Side-chain requirements of a minibinder for a hydrogenase 2 maturation endopeptidase

The site on this Syntrophorhabdus hydrogenase 2 maturation endopeptidase posed a problem of mixed chemistry. Its helices and loops set leucines among acidic, basic and hydroxyl groups, so a binder had to cover hydrocarbon without stranding polar atoms. The starting design, a 67-residue minibinder, approached mainly with its first and third helices. All structures and binding changes described here were computed, not measured.

Target sequence: MQRTLSDMKDKTLVIGLGNPILADDAAGIWVAREIVNREGLLPNVDVVEACASGLDLLDLMEGYKSVIIADAIKTAETKIGAIYELTLEELGDISYSGNHQDLNLRTTIDLGHRLGYAMPEQIAIYGIGIVDNYTYSEKLSKEVKEAVQVLAARIIETLAENAGEHLKSVVNLSRLW

Starting binder: MRISEEDLQELFRPLLREAYREFREGGKDPLYEAYKEENGYDDSGDPEEIFIRFFISLFDEVREALQ

The two are predicted to dock like this:
């Protein structure tokens, strides 16, 4: 028996992207870990760590109403430890600068829409600026470690706001009775 | 038209999974290689990005041919 996509509409997926053995490139993974450490298992929220290509993201995102992606970014303009909120259009602009694996994310999402995958209605992308993505280490720099804490807190606030908006929507429907 | 866009999408999604698996395993799909040559992609580009663009192009060509 095949589940319909409507069965999963009210779930949010948080994806921490990165490579856990490449120092600051693991920033997104550590954001995901910090959210779980602070909040545990939240209802209607799944948190995953992924060291995966862009196309594996289609399978991860399918069926979620909302997706939040945390990743490390490195461009000529990024500053270590700075937090960037990105749109898909801004990712296209970043691809002109052109040095990071997350730059194919826009094209992957476009493929998902083109092939009719059940893509989320909202995709939020957060980047933590890094300068080194070649060093083998399981440790983050001080600046990136601090950014992980700030971004985890910001995502937790967003998740709490989404829960409040869902509750308001349910209350409004019940007033129609 | 006999085939809806939704039917075409349903046909192409499992094709994507199979083609991507073969791409990751180092397979040399003639259509993909031809696509790279026709569009001037060289070996210095991001091969996953190029593969994704190839698959979008393939889907669009079939969709347009069926209109």
């Amino acid at each position: 028996m095949q589940r319909t996509l409507s069965d999963m509409k009210d779930k949010t997926l948080v994806i921490g992207l990165g490579n856990p053995i490449l120092a600051d490139d693991a920033a997104g993974i550590w954001v995901a870990r910090e959210i779980v450490n602070r909040e545990g298992l939240l209802p209607n929220v799944d948190v995953v760590e992924a060291c995966a290509s862009g196309l594996d993201l289609l399978d991860l995102m399918e069926g979620y109403k909302s997706v939040i992606i945390a990743d490390a970014i490195k461009t000529a303009e990024t500053k270590i430890g700075a937090i960037y909120e990105l749109t898909l259009e801004e990712l296209g602009d970043i691809s002109y600068s052109g040095n990071h694996q997350d730059l194919n994310l826009r094209t992957t999402i476009d493929l998902g829409h083109r092939l009719g995958y059940a893509m989320p209605e909202q995709i939020a992308i957060y980047g933590i600026g890094i300068v080194d993505n070649y060093t083998y280490s399981e440790k983050l720099s001080k600046e990136v470690k601090e950014a992980v804490q700030v971004l985890a807190a910001r995502i937790i606030e967003t998740l709490a706001e989404n829960a409040g908006e869902h509750l308001k929507s349910v209350v409004n429907l019940s007033r129609l009775w | 038209m006999r085939i809806s866009e939704e039917d075409l999408q349903e046909l192409f999604r499992p094709l994507l999974r199979e083609a991507y698996r073969e791409f990751r395993e180092g397979g040399k799909d003639p259509l993909y290689e031809a696509y790279k040559e026709e569009n001037g992609y060289d070996d210095s580009g991001d091969p996953e990005e190029i593969f994704i663009r190839f698959f979008i192009s393939l889907f669009d060509e079939v969709r347009e041919a069926l209109q």

Each candidate was compared with its parent, the best design up to that point. Substitutions always refer to the binder.

1. The first candidate carried Arg13Leu, Arg24Leu, Phe51Trp and Ile52Met. In helix 1, Arg13 had hydrogen-bonded to the target's Leu115 backbone and Arg24 had paired with target Asp56; in helix 3, Phe51 and Ile52 had covered target Leu55. The candidate was predicted to underperform the parent by far. Leu13 retained only target Tyr117, Leu24 made no lasting contact, Trp51 merely grazed target Leu55, and Met52 left it. Lost polar bonds and poorer leucine coverage probably both contributed.

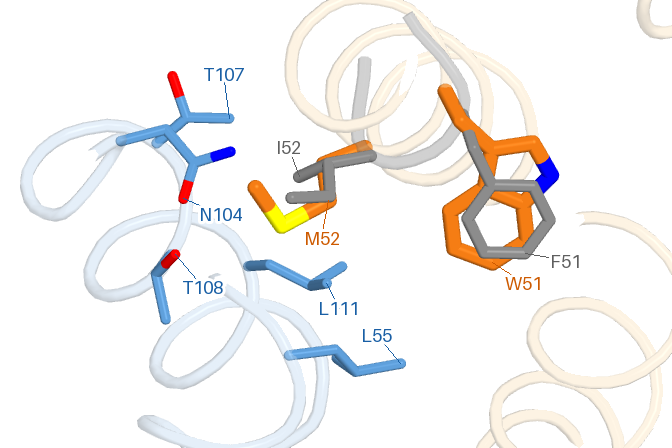
Ile52Met and Phe51Trp near target Leu55, Thr107 and Leu111, with old side chains gray, new ones orange and target residues blue. The close-ups each come from a single predicted structure, whose polar contacts are dashed; the text counts only contacts that most of the models share.

2. Leu16Phe, Arg17Lys and Glu48Asp altered contacts with, respectively, the target's Leu111, Leu115 and Tyr117 cluster, its Asp59 and its Ser53. The model indicated a regression from the parent. Phe16 exchanged Tyr117 for target Leu55 and Lys17 preserved the salt bridge, but the shorter Asp48 missed Ser53. Bonds to target Asp56 and Thr107 also disappeared, suggesting a weakened polar rim.

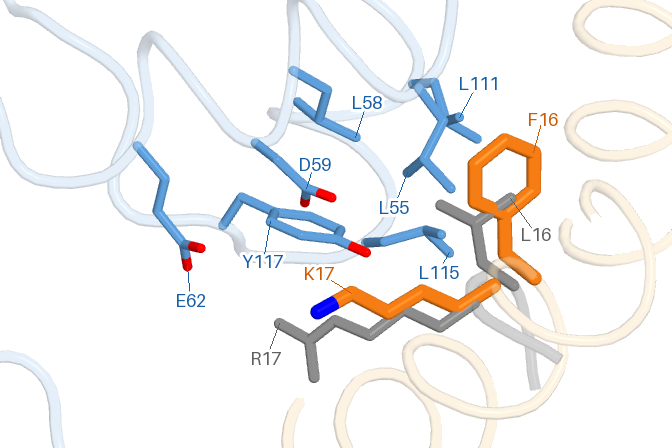
Leu16Phe and Arg17Lys near target Leu55, Asp59, Leu111 and Leu115.

3. Arg13Ile, Leu16Val, Ile56Asp and Phe59Ile replaced residues surrounding target Leu111 and Leu115. The result was far poorer predicted binding. No reliable complex emerged, leaving new contacts unknown. Smaller side chains and a carboxylate facing leucine plausibly undermined the hydrophobic core.

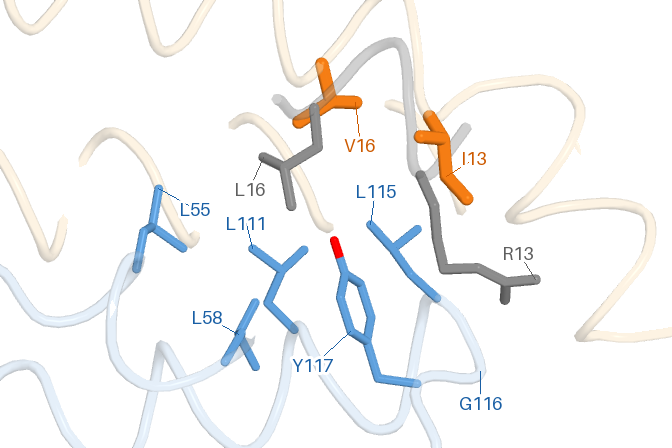
Leu16Val and Arg13Ile, overlaid on the parent's pose, near target Leu111, Leu115 and Tyr117.

4. Gln9Asn, Phe12Gln, Glu48Asp and Ile56Met came next. Gln9 had hydrogen-bonded to the target's Arg114 backbone, while the others had met target Leu115 (faintly), Ser53 and Leu111, respectively. Computed binding fell steeply. The binder's placement was uncertain, although asparagine may have been too short to reach the backbone.

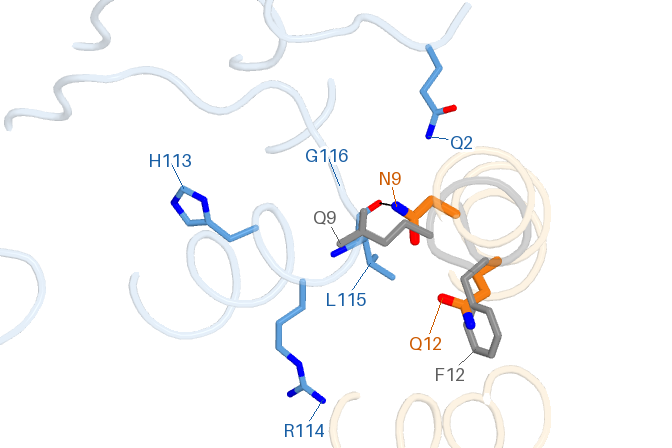
Gln9Asn and Phe12Gln near target Arg114 and Leu115.

5. This candidate combined Phe12Thr, Tyr20Ser, Ile52Leu and Phe55Val. Both phenylalanines had faced target Leu115, Tyr20 had hydrogen-bonded to target Ser53, and Ile52 had spanned target Leu55, Thr107 and Leu111. It was predicted to fall far short of the parent. Ser20 lost the hydrogen bond, Leu52 left both leucines, and Val55 shifted to target Leu111. New polar bonds from Arg13 and Arg17 apparently could not offset the thinner core.

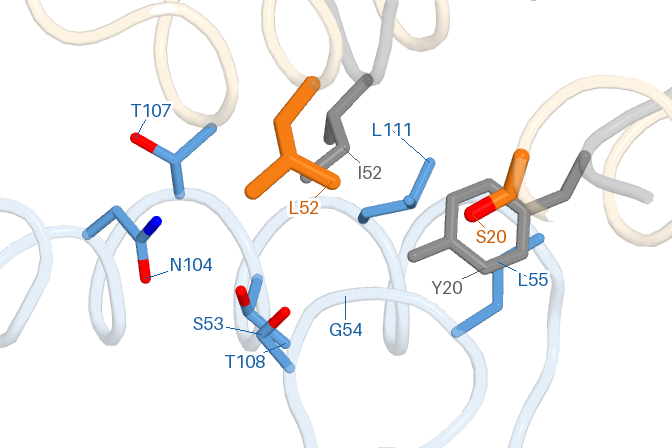
Ile52Leu and Tyr20Ser near target Ser53, Leu55, Thr107 and Leu111.

6. Gln9Phe, Asp46Tyr, Glu48Thr and Glu49Gln changed the hydrogen-bond partners of the target's Arg114 backbone, Ser53 and Thr107, along with loop residue Asp46, which had brushed target Asn104. A large regression was predicted, with no trustworthy pose. Phenylalanine could not supply Gln9's hydrogen bond, and removing the acids may have loosened the opposite edge.

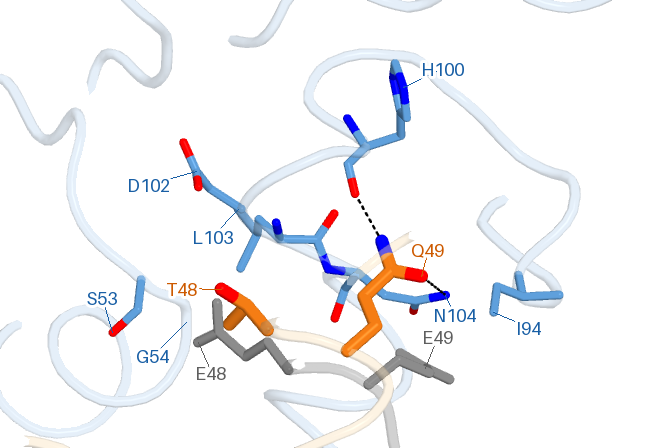
Glu49Gln and Glu48Thr near target Ser53, Asp102 and Asn104.

7. Leu16Phe, Tyr20Trp and Glu48Asp were introduced together. Leu16 had lain against target Leu111, Leu115 and Tyr117, while Tyr20 and Glu48 had both hydrogen-bonded to target Ser53. Modelled binding improved, and this candidate became the parent. Phe16 bridged the target's Leu55, Leu111 and Leu115, Trp20 lay across its Ser53, Gly54 and Leu55, and Asp48 held the Ser53 bond. Since candidate 2 shared the substitutions at 16 and 48, the broad indole was the likeliest source of the gain, though it was never tested alone.

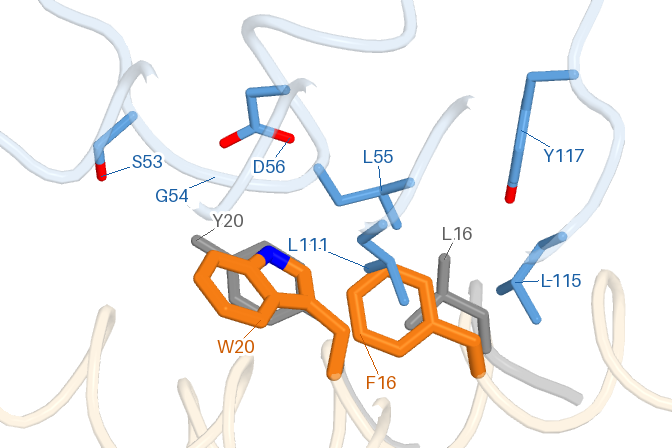
Leu16Phe and Tyr20Trp near target Ser53, Gly54, Leu55, Leu111 and Leu115.

8. Phe16Pro, Arg17Leu and Ile52Val affected the ring amid the target's leucines, the salt bridge to its Asp59, and a contact with its Thr107 and Leu111. Predicted binding dropped sharply, and the complex could not be placed dependably. Proline probably distorted helix 1, and leucine offered aspartate no countercharge.

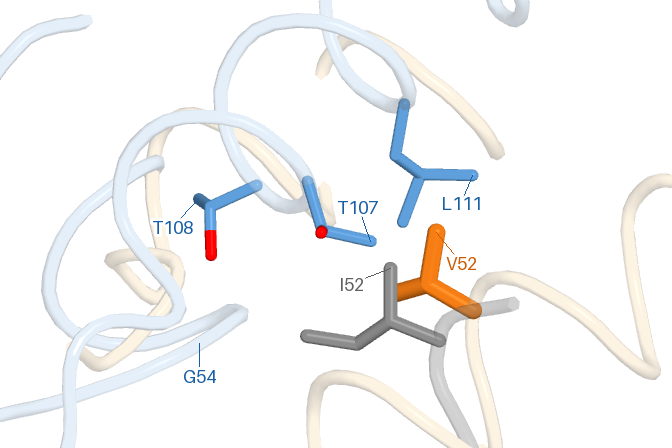
Ile52Val, overlaid on the parent's pose, near target Thr107, Thr108 and Leu111.

9. Arg13Phe, Trp20Tyr and Asp48Asn replaced a hydrogen-bond donor to the target's Leu115 and Gly116 backbone and both partners of its Ser53. The candidate was computed to underperform the parent greatly. Its pose was unresolved, but losing the donor while shrinking the ring may have weakened both ends of the interface.

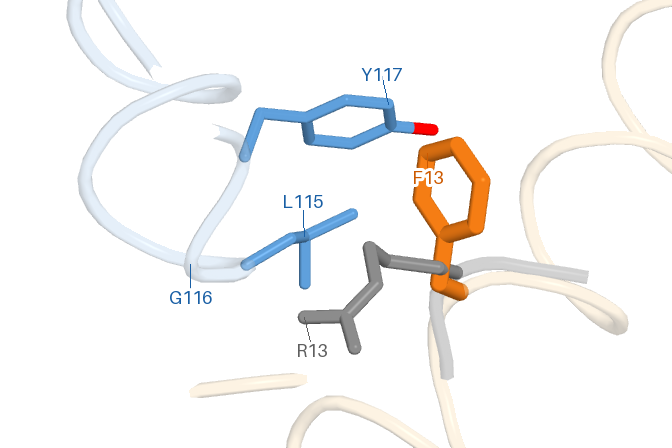
Arg13Phe, overlaid on the parent's pose, near target Leu115, Gly116 and Tyr117.

10. Arg2Lys, Trp20Tyr, Asp48Glu and Phe55Asn followed. Arg2 had lacked a stable partner, Trp20 and Asp48 had engaged the target's Ser53 loop, and Phe55 had rested against target Leu115. The prediction was a step back from the parent. Tyr20 retained only target Leu55, Glu48 lost the hydrogen bond, and Asn55 disengaged. Reduced loop coverage and a polar residue in the core were both plausible causes.

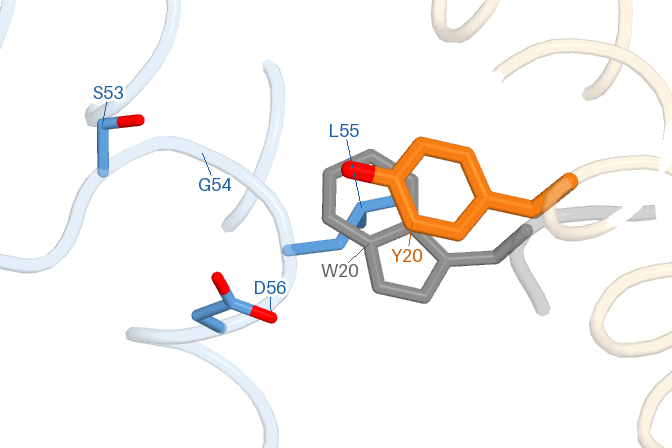
Trp20Tyr near target Ser53, Gly54, Leu55 and Asp56.

11. Trp20Asn, Arg53Ser and Ile56Lys altered the ring over the target's Ser53 loop, a marginal contact with its Thr107, and a residue against its Asp110 and Leu111. Much poorer binding was predicted, without a credible arrangement of the chains. Asparagine presumably covered too little, and lysine may have suited Leu111 poorly despite the nearby aspartate.

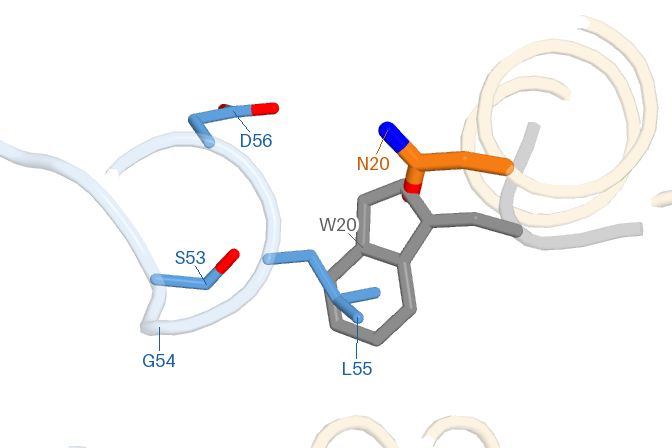
Trp20Asn near target Ser53, Gly54 and Leu55.

12. Phe55Val, Ile56Thr and Phe59Gln changed the face of helix 3 that had covered target Asp110, Leu111, Arg114 and Leu115. Modelled binding declined heavily. No pose was well supported; smaller or more polar side chains probably buried too little of the target's leucines.

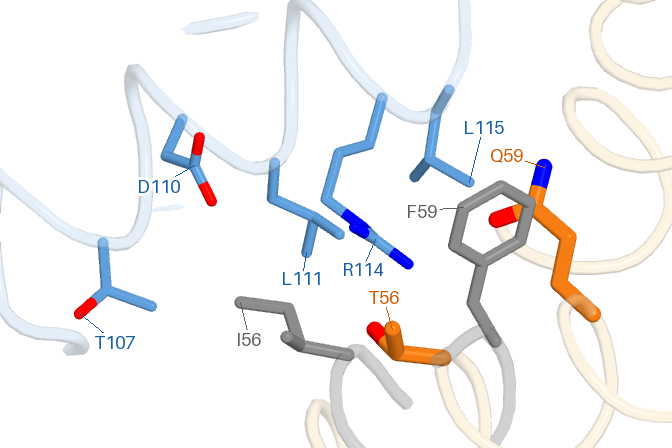
Ile56Thr and Phe59Gln near target Asp110, Leu111, Arg114 and Leu115.

13. Gln9Ser, Arg17Ser, Asp48Gly and Ile56Thr replaced partners of the target's Arg114 backbone, Asp59, Ser53 and Leu111, respectively. The candidate was predicted to trail the parent widely. Its contacts could not be established, but the shortened side chains likely forfeited polar bonds around the whole rim.

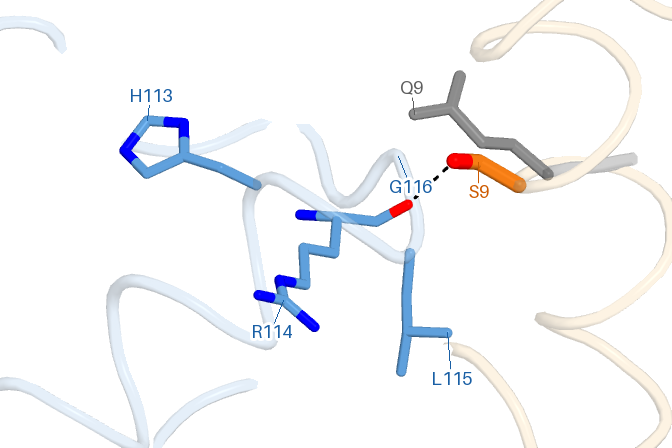
Gln9Ser near target Arg114, Leu115 and Gly116.

14. In Gln9Arg, Arg53Lys and Ile56Val, the original residues had bonded to the target's Arg114 backbone, skimmed its Thr107 and contacted its Asp110 and Leu111. The model gave a large regression and no dependable complex. Arg9 may have been repelled by target Arg114, while valine offered less hydrophobic surface.

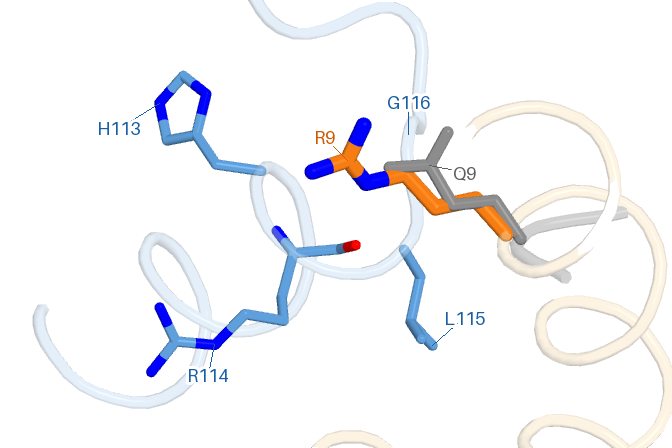
Gln9Arg, overlaid on the parent's pose, near target His113, Arg114 and Leu115.

15. Met1Pro, Phe12Met, Arg17Lys and Phe55Leu were combined. Met1 had made no persistent contact, Phe12 (lightly) and Phe55 had touched target Leu115, and Arg17 had paired with target Asp59. The outcome was improved predicted binding, and all four substitutions were carried forward. Lys17 kept the salt bridge, binder Leu55 settled against target Leu111, and Pro1 and Met12 remained peripheral. Arg13 exchanged its backbone bonds for a salt bridge with target Glu62, and Ile56 reached target Arg114. This repacking may have helped, but no single substitution could be credited.

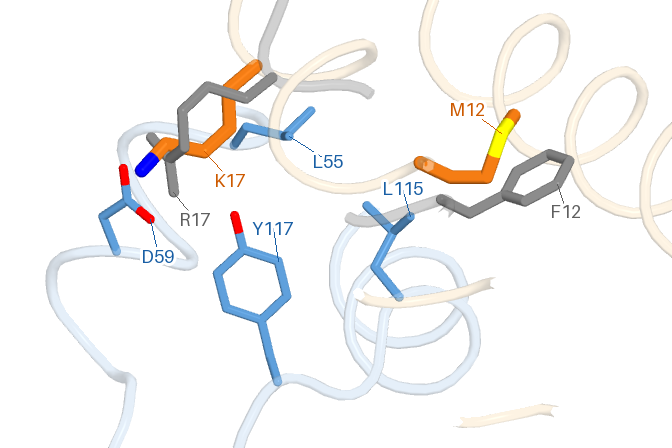
Arg17Lys and Phe12Met near target Leu55, Asp59 and Leu115.

16. Arg13Ser, Ser44Asn, Asp48His and Arg53Lys were then examined. Arg13 had engaged target Glu62 and Tyr117, and Asp48 target Ser53; Ser44 and Arg53 had touched little or nothing. Computed binding went down markedly. His48 preserved the hydrogen bond and Arg24 paired with target Asp56, but Ser13 only brushed target Leu115, making the loss of arginine's reach and charge the likeliest cause.

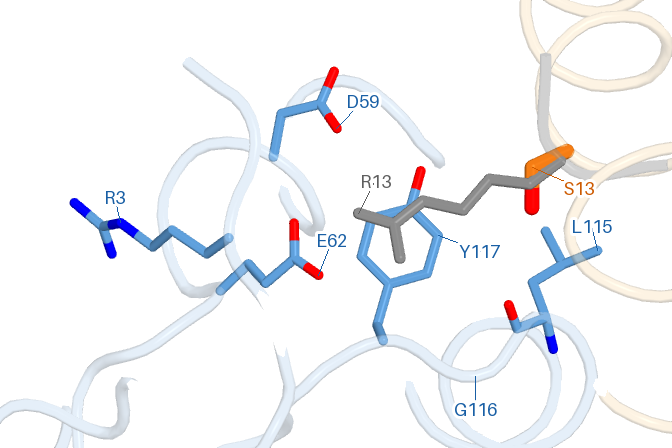
Arg13Ser near target Glu62, Leu115 and Tyr117.

Candidate 15 was the best design overall, with a confidently modelled interface and far better predicted binding than the start. It carried Met1Pro, Phe12Met, Leu16Phe, Arg17Lys, Tyr20Trp, Glu48Asp and Phe55Leu.

Final binder: PRISEEDLQELMRPLFKEAWREFREGGKDPLYEAYKEENGYDDSGDPDEIFIRFLISLFDEVREALQ

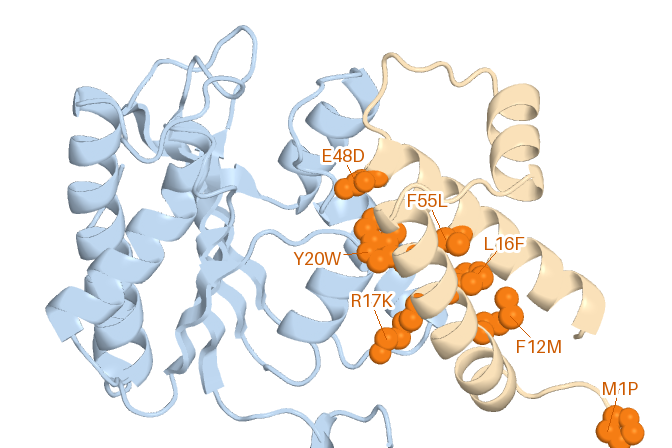
The final complex, with the target pale blue, the binder pale orange and side chains differing from the start as orange spheres.

The predictions favored a hydrophobic core over the target's Leu55, Leu111 and Leu115, built from binder Phe16, Ile52, Leu55, Ile56 and Phe59, with Trp20 covering the target's Ser53 loop. Around it they favored Gln9 for the target's Arg114 backbone, Arg13 for its Glu62 and Tyr117, and a positive residue at 17 for its Asp59. Acids at binder positions 48, 49 and 60 met target Ser53, Thr107 and Arg114, respectively. The predictions disfavored small or polar core residues, proline within helix 1, and every replacement tried for Gln9, Arg13, Ile52 or Ile56, although these preferences were all inferred from grouped substitutions.